# Fitting a helical minibinder to the loops of an adenine methylase

This site on a gammaproteobacterial adenine methylase poses a mixed chemical problem. It is built mostly from loops, where methionine and aromatic side chains lie among charged groups and exposed backbone. A binder must cover the greasy parts without stranding the polar ones. All structures and binding outcomes described here came from a model; none was measured.

Target sequence: MNKQYNIIYADPPWSFNSKNTGGSMKSGAAAKYDTMTLEQMKALDVPAICAPDCVLVMWYVSSQPQEALDLVKAWGFTIKNMNAFIWQKLTTNLMPHFGMGYWTRAGAECALIAVRGKPKAANRAIRQVRAEMLGQHSEKPSIYRDEIVNLCGDVPRLEMFARTAAAGWDVWGNEIESSLDINQVKTA

The starting design, a 68-residue minibinder with three helices: MTEDELADRFHARLEARGYDLDEFDRHAETLNTDAYGAVAGLDLSPEERFIAEVDRVEEAFAEIMRRR

In silico complex, binder last:
Amino acid sequence: MNKQYNIIYADPPWSFNSKNTGGSMKSGAAAKYDTMTLEQMKALDVPAICAPDCVLVMWYVSSQPQEALDLVKAWGFTIKNMNAFIWQKLTTNLMPHFGMGYWTRAGAECALIAVRGKPKAANRAIRQVRAEMLGQHSEKPSIYRDEIVNLCGDVPRLEMFARTAAAGWDVWGNEIESSLDINQVKTA
Amino acid sequence: MTEDELADRFHARLEARGYDLDEFDRHAETLNTDAYGAVAGLDLSPEERFIAEVDRVEEAFAEIMRRR
């Protein structure tokens, strides 16, 4: 039997290649993030591991919204909220962190919610905005795993592109021993 | 130098080197987080760490552009 998840949690390696091709950063601090193109991610057979009712929570880059929506659609999800979770970044001194940015200096990251079927929230008190300290290695705050379970319920759940294990989560990624294989669909 | 002055100089440097600032923005969130993490453990003042962070963001962005 195939595993079927009610929650997919993903932080895809949104490409450092602006053309969404298979460009590579083979050295320097960013080299570890250049593992899949958008087309390769779209080809992952995520639908095959989704329960009939499934919630996708996906981090994305605010300046690459079309790429995020394309991936959501390719995985067969319907977008519900682009800014369901907003992480206000804090320094270790608990002050707002604003890095570099052209239009605005970047101070937040967002995760969207998209769905398959008709899942229902288990908890209607989850807040959109949360201030959390920045860590090392671009990882998202670990509290969001608990927030997602509180939102969606204690149901089968998979973290895709995972870098660390967490209790109650199956994991998939190239930086960890994966709980399962996800096949690629040979379409083009 | 204030953070605002550093940001203005950063933008001016990118423009002077012929970089597209909209293209920088496509990478900014990730580069900022990585650079922050890379300098967070250094024995530097907060001001010095932020300068080092900005320098790392520029270096990483230049590397991305060089490989294209």
């Amino acid at each position: 039997m195939n595993k079927q998840y009610n929650i997919i949690y993903a932080d895809p390696p949104w490409s450092f290649n602006s053309k969404n091709t298979g460009g590579s950063m083979k050295s320097g601090a960013a080299a570890k993030y250049d593992t899949m193109t958008l087309e390769q991610m779209k080809a992952l057979d995520v639908p095959a591991i989704c329960a009939p009712d499934c919630v996708l929570v996906m981090w994305y880059v605010s300046s690459q919204p079309q790429e995020a929506l394309d991936l959501v659609k390719a995985w067969g999800f319907t977008i519900k909220n682009m800014n369901a979770f907003i992480w206000q970044k804090l320094t270790t001194n608990l002050m707002p962190h604003f890095g570099m940015g052209y239009w605005t200096r970047a101070g937040a990251e967002c995760a969207l919610i998209a769905v398959r079927g008709k899942p229902k929230a288990a908890n209607r008190a989850i807040r959109q905005v949360r201030a959390e300290m920045l860590g090392q290695h671009s990882e998202k705050p670990s509290i969001y795993r608990d927030e997602i379970v509180n939102l969606c319920g204690d149901v089968p759940r998979l973290e895709m592109f995972a870098r660390t294990a967490a209790a109650g989560w199956d994991v998939w990624g190239n930086e960890i021993e994966s709980s399962l294989d996800i096949n690629q669909v040979k379409t083009a | 130098m204030t953070e605002d002055e550093l940001a203005d100089r950063f933008h001016a440097r990118l423009e002077a080197r012929g970089y597209d600032l909209d293209e920088f923005d496509r990478h900014a969130e990730t580069l900022n987080t990585d650079a922050y993490g890379a300098v967070a453990g250094l024995d530097l003042s907060p001001e010095e760490r932020f300068i080092a962070e900005v320098d790392r963001v520029e270096e990483a962005f230049a590397e991305i552009m060089r490989r294209r």

In each round a script edited the working design, the best so far, and the variant was compared with it. Target residues are always marked as the target's; all others belong to the binder.

## The target's M100–R105 loop and the rim

Round 1 made D22W+E23N+F24M in helix 2. D22 hydrogen-bonded to the target's W103 and lay against its Y102, F24 covered its M100 and G101, and E23 had no lasting partner. Predicted affinity decreased. W22 touched both target aromatics but lost the hydrogen bond, M24 kept the old contacts, and N23 stayed free. The lost bond or the missing ring at 24 may have been responsible.

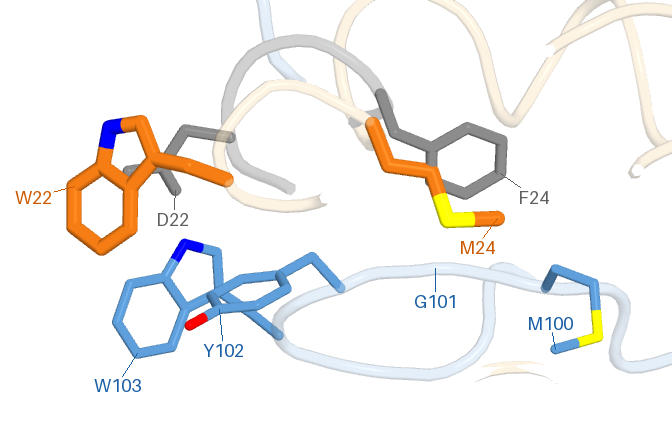
F24M and D22W beside the target's M100 and G101–W103, with old side chains gray, new ones orange and target residues blue. Each close-up shows one of several predicted models, with close polar atoms joined by dashes; the text follows the consensus of the predictions, so the two can differ.

Round 2 tried D4W+P46L. D4, in helix 1, formed a salt bridge with the target's R105, while P46, in helix 3, made no regular contact. The variant was expected to be a weaker binder. W4 found no partner and L46 only grazed the target's N93, so a charge pair had apparently been given up for little return.

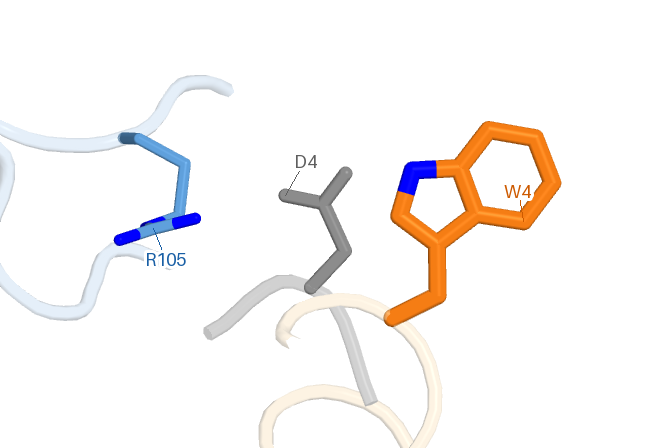
D4W and the target's R105.

Round 3 combined A7E+D22E. A7, in helix 1, rested on the target's M100, and D22 still met its Y102 and W103. Predicted affinity fell sharply, and the variant could not be placed reliably. A carboxylate crowded against methionine is a plausible cause, though the longer acid at 22 could also have contributed.

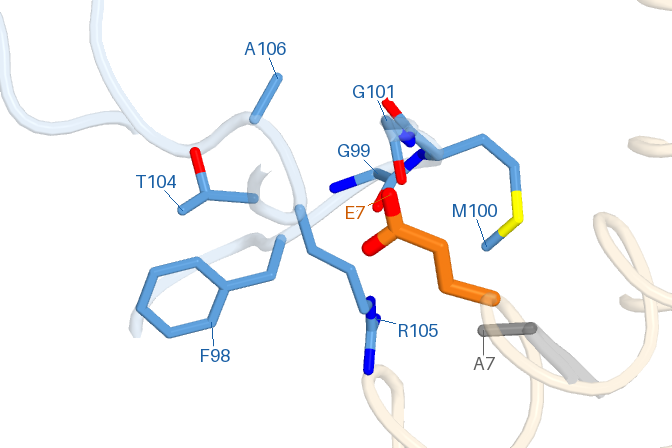
A7E, laid onto the earlier design's pose, near the target's F98–G101 and R105.

Round 4 made R67H at the end of helix 3, where arginine skimmed the target's S24, M25 and K26. Predicted affinity was essentially unchanged. H67 held no lasting contact, suggesting that this rim position contributed little. The starting sequence remained the working design.

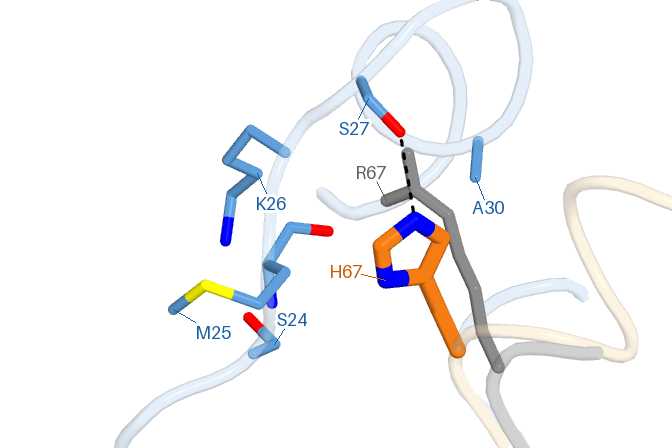
R67H near the target's S24–S27.

## Helix 2 and its surroundings

Round 5 introduced H27F in helix 2, where histidine only brushed the target's S15. Predicted affinity increased, and the edit was kept. F27 settled against the target's F16, and H11 gained contact with its G101. A less polar ring probably suited this aromatic neighborhood, although it was not tied to one partner in later models.

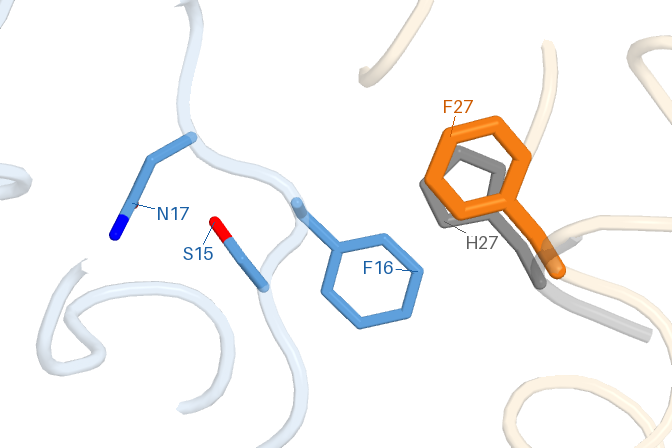
H27F beside the target's S15, F16 and N17.

Round 6 paired F10M+A28K. F10, in helix 1, leaned on the target's M100, which A28 approached only lightly. A weaker binder was predicted. M10 nearly lost that methionine, while K28 reached it and hydrogen-bonded to the target's G101 backbone. The binder shifted, separating A7 from the target's M100 and breaking H11's backbone bond. The lysine's new contacts apparently could not repay the disturbed packing.

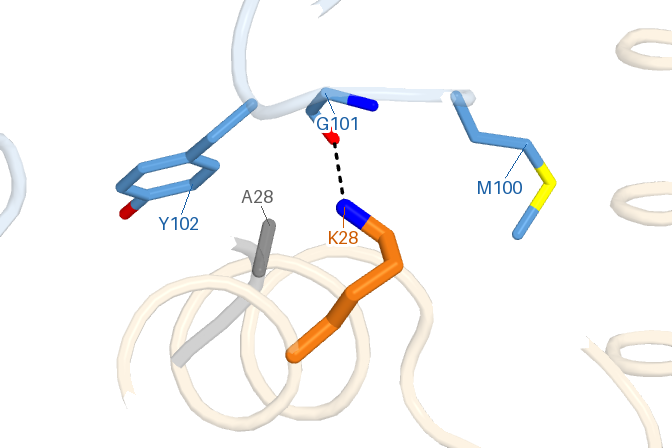
A28K beside the target's M100, G101 and Y102.

Round 7 tested T30I, at a threonine lying against the target's F16. Predicted affinity held about level, and T30 stayed. I30 added contact with the target's V61, but H11 lost its packing against the target's G101 and Y102, perhaps cancelling the gain.

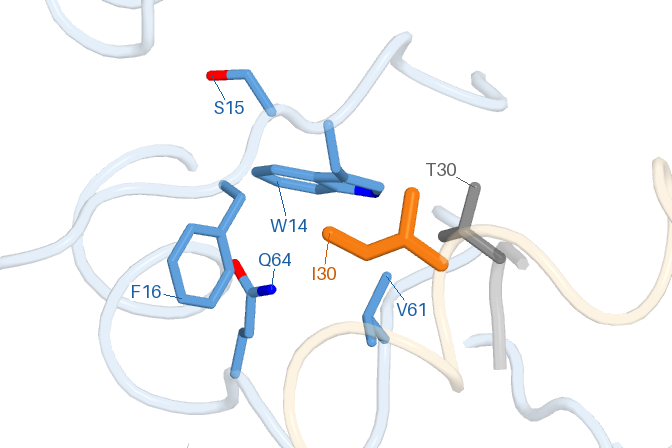
T30I among the target's W14, F16, V61 and Q64.

Round 8 made T33Q. T33 hydrogen-bonded to the target's K89, E109 and S138 and touched its L134. The variant was expected to bind about as well and was not adopted. Q33 gave up those bonds, but reached the target's W87 and E139 backbone while staying against its L134 and S138. The position seemed to accept more than one polar arrangement.

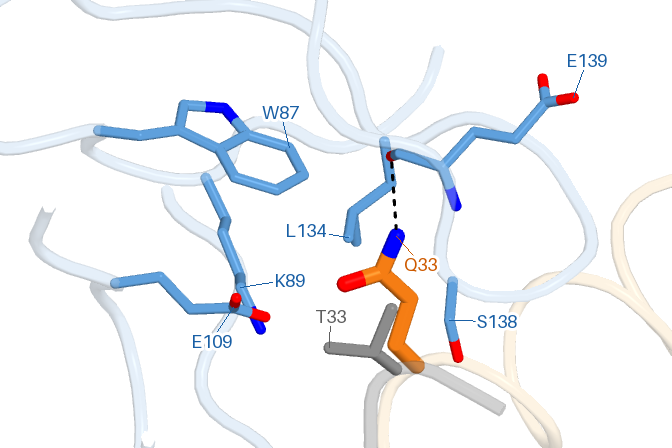
T33Q among the target's W87, K89, E109, S138 and E139.

Round 9 brought R26I+T33N. R26 lay along the target's Q64, formed a salt bridge with its E67 and bonded through its own backbone to the target's S63 and Q64; T33 had the partners just described. The pair was expected to give a stronger binder and joined the working design. I26 traded the polar links for packing against the target's F16 and Q64, while N33 kept the bonds to its K89 and E109. Covering the phenylalanine may have helped, but neither edit was tested alone.

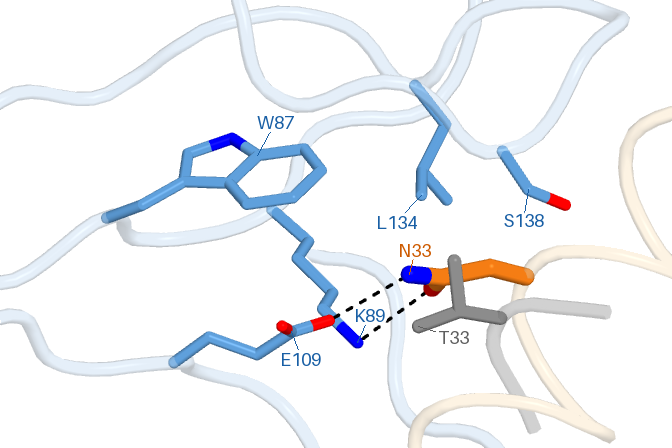
T33N among the target's W87, K89, E109, L134 and S138.

## Around the target's H97 and M100

Round 10 tried N33T+E53Y. N33 linked the target's K89 and E109, and E53, in helix 3, hydrogen-bonded to its H97. Predicted affinity scarcely moved, so neither edit was retained. Y53 kept its bond, lay against the histidine and reached the target's F98 backbone. However, T33 lacked the bond to the target's E109, and F50 left its M100. Gains and losses may have balanced.

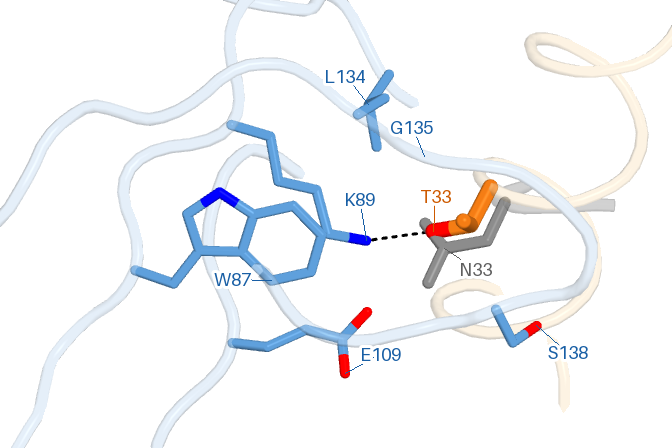
N33T among the target's W87, K89, E109, L134 and S138.

Round 11 made F27L+Y36Q+E53Q. F27 by then rested on the target's M25. Y36, in helix 2, lay against the target's T91, H97 and L134 and bonded to its T92 backbone, and E53 held its H97. Predicted affinity decreased steeply. L27 had no lasting contact, Q36 retained only the target's L134, and Q53 bonded to its F98 backbone instead. Removing the aromatic rings and leaving the histidine unattended were likely costs, though their shares are unknown.

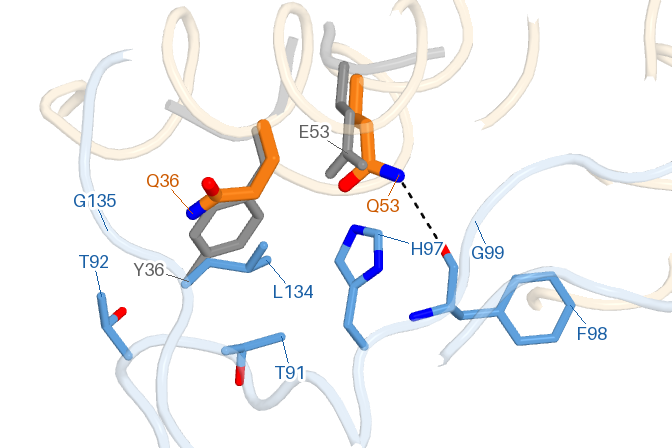
Y36Q and E53Q near the target's T91, T92, H97, F98 and L134.

Round 12 combined F10K+V54Y. F10 and V54 both touched the target's M100, from helices 1 and 3. The result was expected to be a weaker binder. Y54 still reached the methionine, but K10 did not, and A7 lost it too. As in round 6, replacing F10 probably loosened the nonpolar enclosure, although the bulky tyrosine may also have interfered.

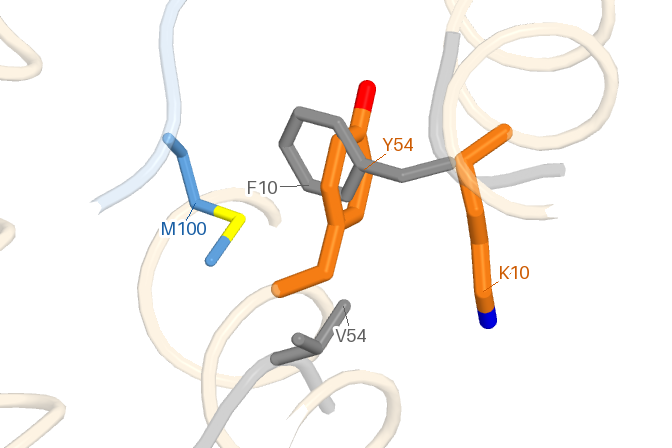
V54Y and F10K around the target's M100.

Round 13 introduced H11F+F27Y+E53Y. H11, in helix 1, bonded to the target's G101 backbone and touched its Y102; F27 met its M25, and E53 its H97. Predicted affinity rose, and all three edits were carried forward. F11 gave up the hydrogen bond but spread across the target's M100, G101 and Y102. Y53 lay against the target's H97 and bonded to it and to the backbone of its F98 and M100, while Y27 only skirted its F16 and N17. Fuller coverage of the loop is a reasonable explanation, but no single edit can take the credit, and E53Y had brought no net gain alongside N33T.

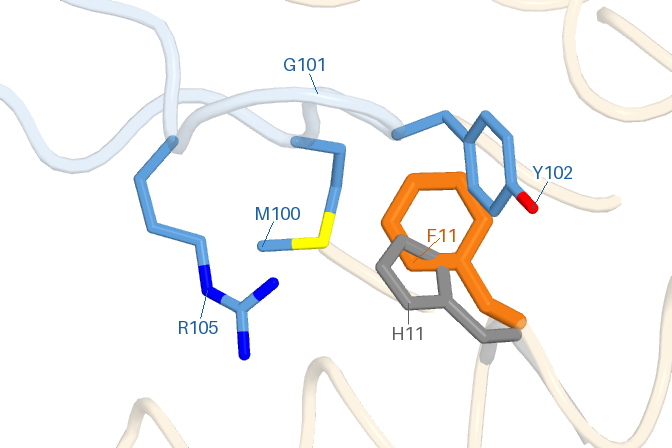
H11F beside the target's M100, G101, Y102 and R105.

## The polar face of helix 2

Round 14 made D4N+D25N+E29R. D4 paired with the target's R105, D25 bonded to the backbone of its Y102 and W103, and E29 bonded to its S62 while lying near its like-charged E109. Predicted affinity declined. N4 kept only a hydrogen bond to the arginine, and N25 lost its links to the target's W103 and S63. R29 left the target's S62 for a salt bridge with its D11 and a bond to its P12 backbone, but approached its positive K140. The acids probably suited their partners better, since carboxylates readily accept bonds from backbone amides and hydroxyls.

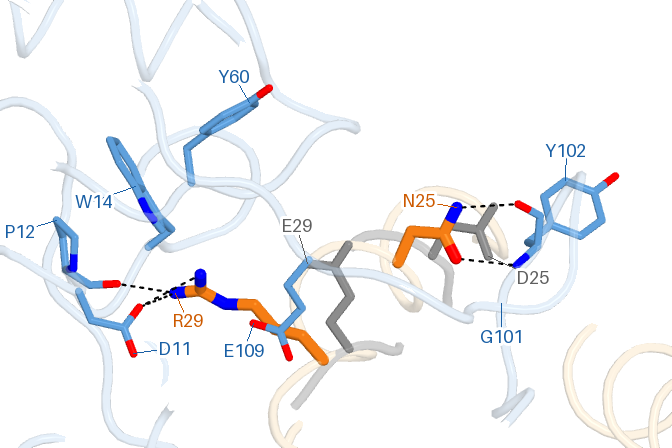
E29R and D25N near the target's D11, P12, Y102 and E109.

Round 15 tested I26L+N32T+D34E. I26 touched the target's F16 and Q64, N32 lay over its G99 and M100 and bonded to the latter's backbone, and D34 bonded to its Y33 and S138. A much weaker binder was predicted. L26 kept the same neighbors, but T32 lost the backbone bond and E34 lost the target's Y33, while Y53 no longer bonded to its H97. These mild-looking swaps probably left polar groups at the wrong distances.

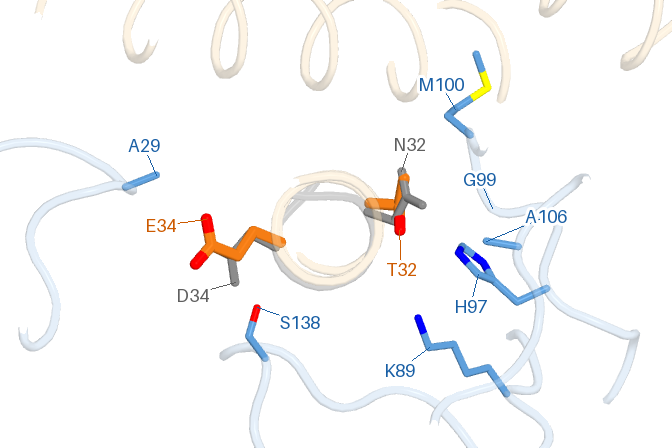
D34E and N32T near the target's K89, G99, M100 and S138.

## What this target wants from a binder

The best design came from round 13 and differed from the start by H11F+R26I+H27Y+T33N+E53Y. It was expected to be a far stronger binder than the starting design, and its interface was modelled with confidence.

Final sequence: MTEDELADRFFARLEARGYDLDEFDIYAETLNNDAYGAVAGLDLSPEERFIAYVDRVEEAFAEIMRRR

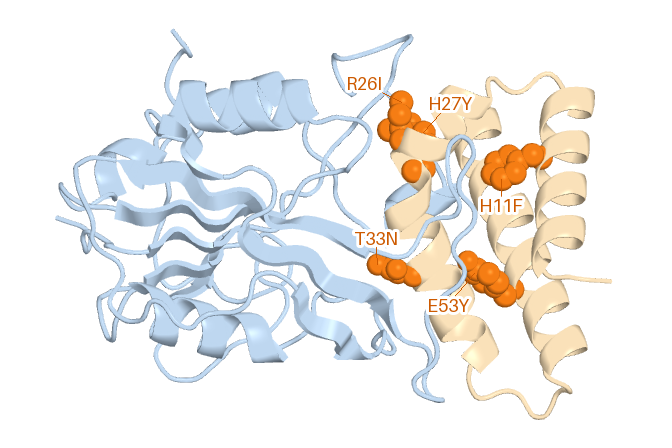
The whole final complex, with the target pale blue, the binder pale orange and side chains that differ from the start as orange spheres.

The predictions favored a nonpolar enclosure around the target's M100, with small A7, aromatic F10, F11 and F24, and compact V54 and V57. They also favored tyrosines at 36 and 53 flanking the target's H97, a hydrophobic side chain at 26 against its F16, and phenylalanine or tyrosine at 27. Only H27F showed a gain in isolation, so most of these preferences rest on combined edits and modelled contacts.

Around that packing, the predictions favored polar groups of the right length: D4 for the target's R105, D22 and D25 for its Y102–W103 stretch, E29 for its S62, N32 for its M100 backbone, and D34 for its Y33 and S138. Positions 30, 33 and 67 tolerated the alternatives tried. The variants with lower predicted affinity suggest avoiding charges beside the target's M100, removal of the rings at 10 and 36, and even conservative swaps that pull a hydrogen-bonding group away from its partner.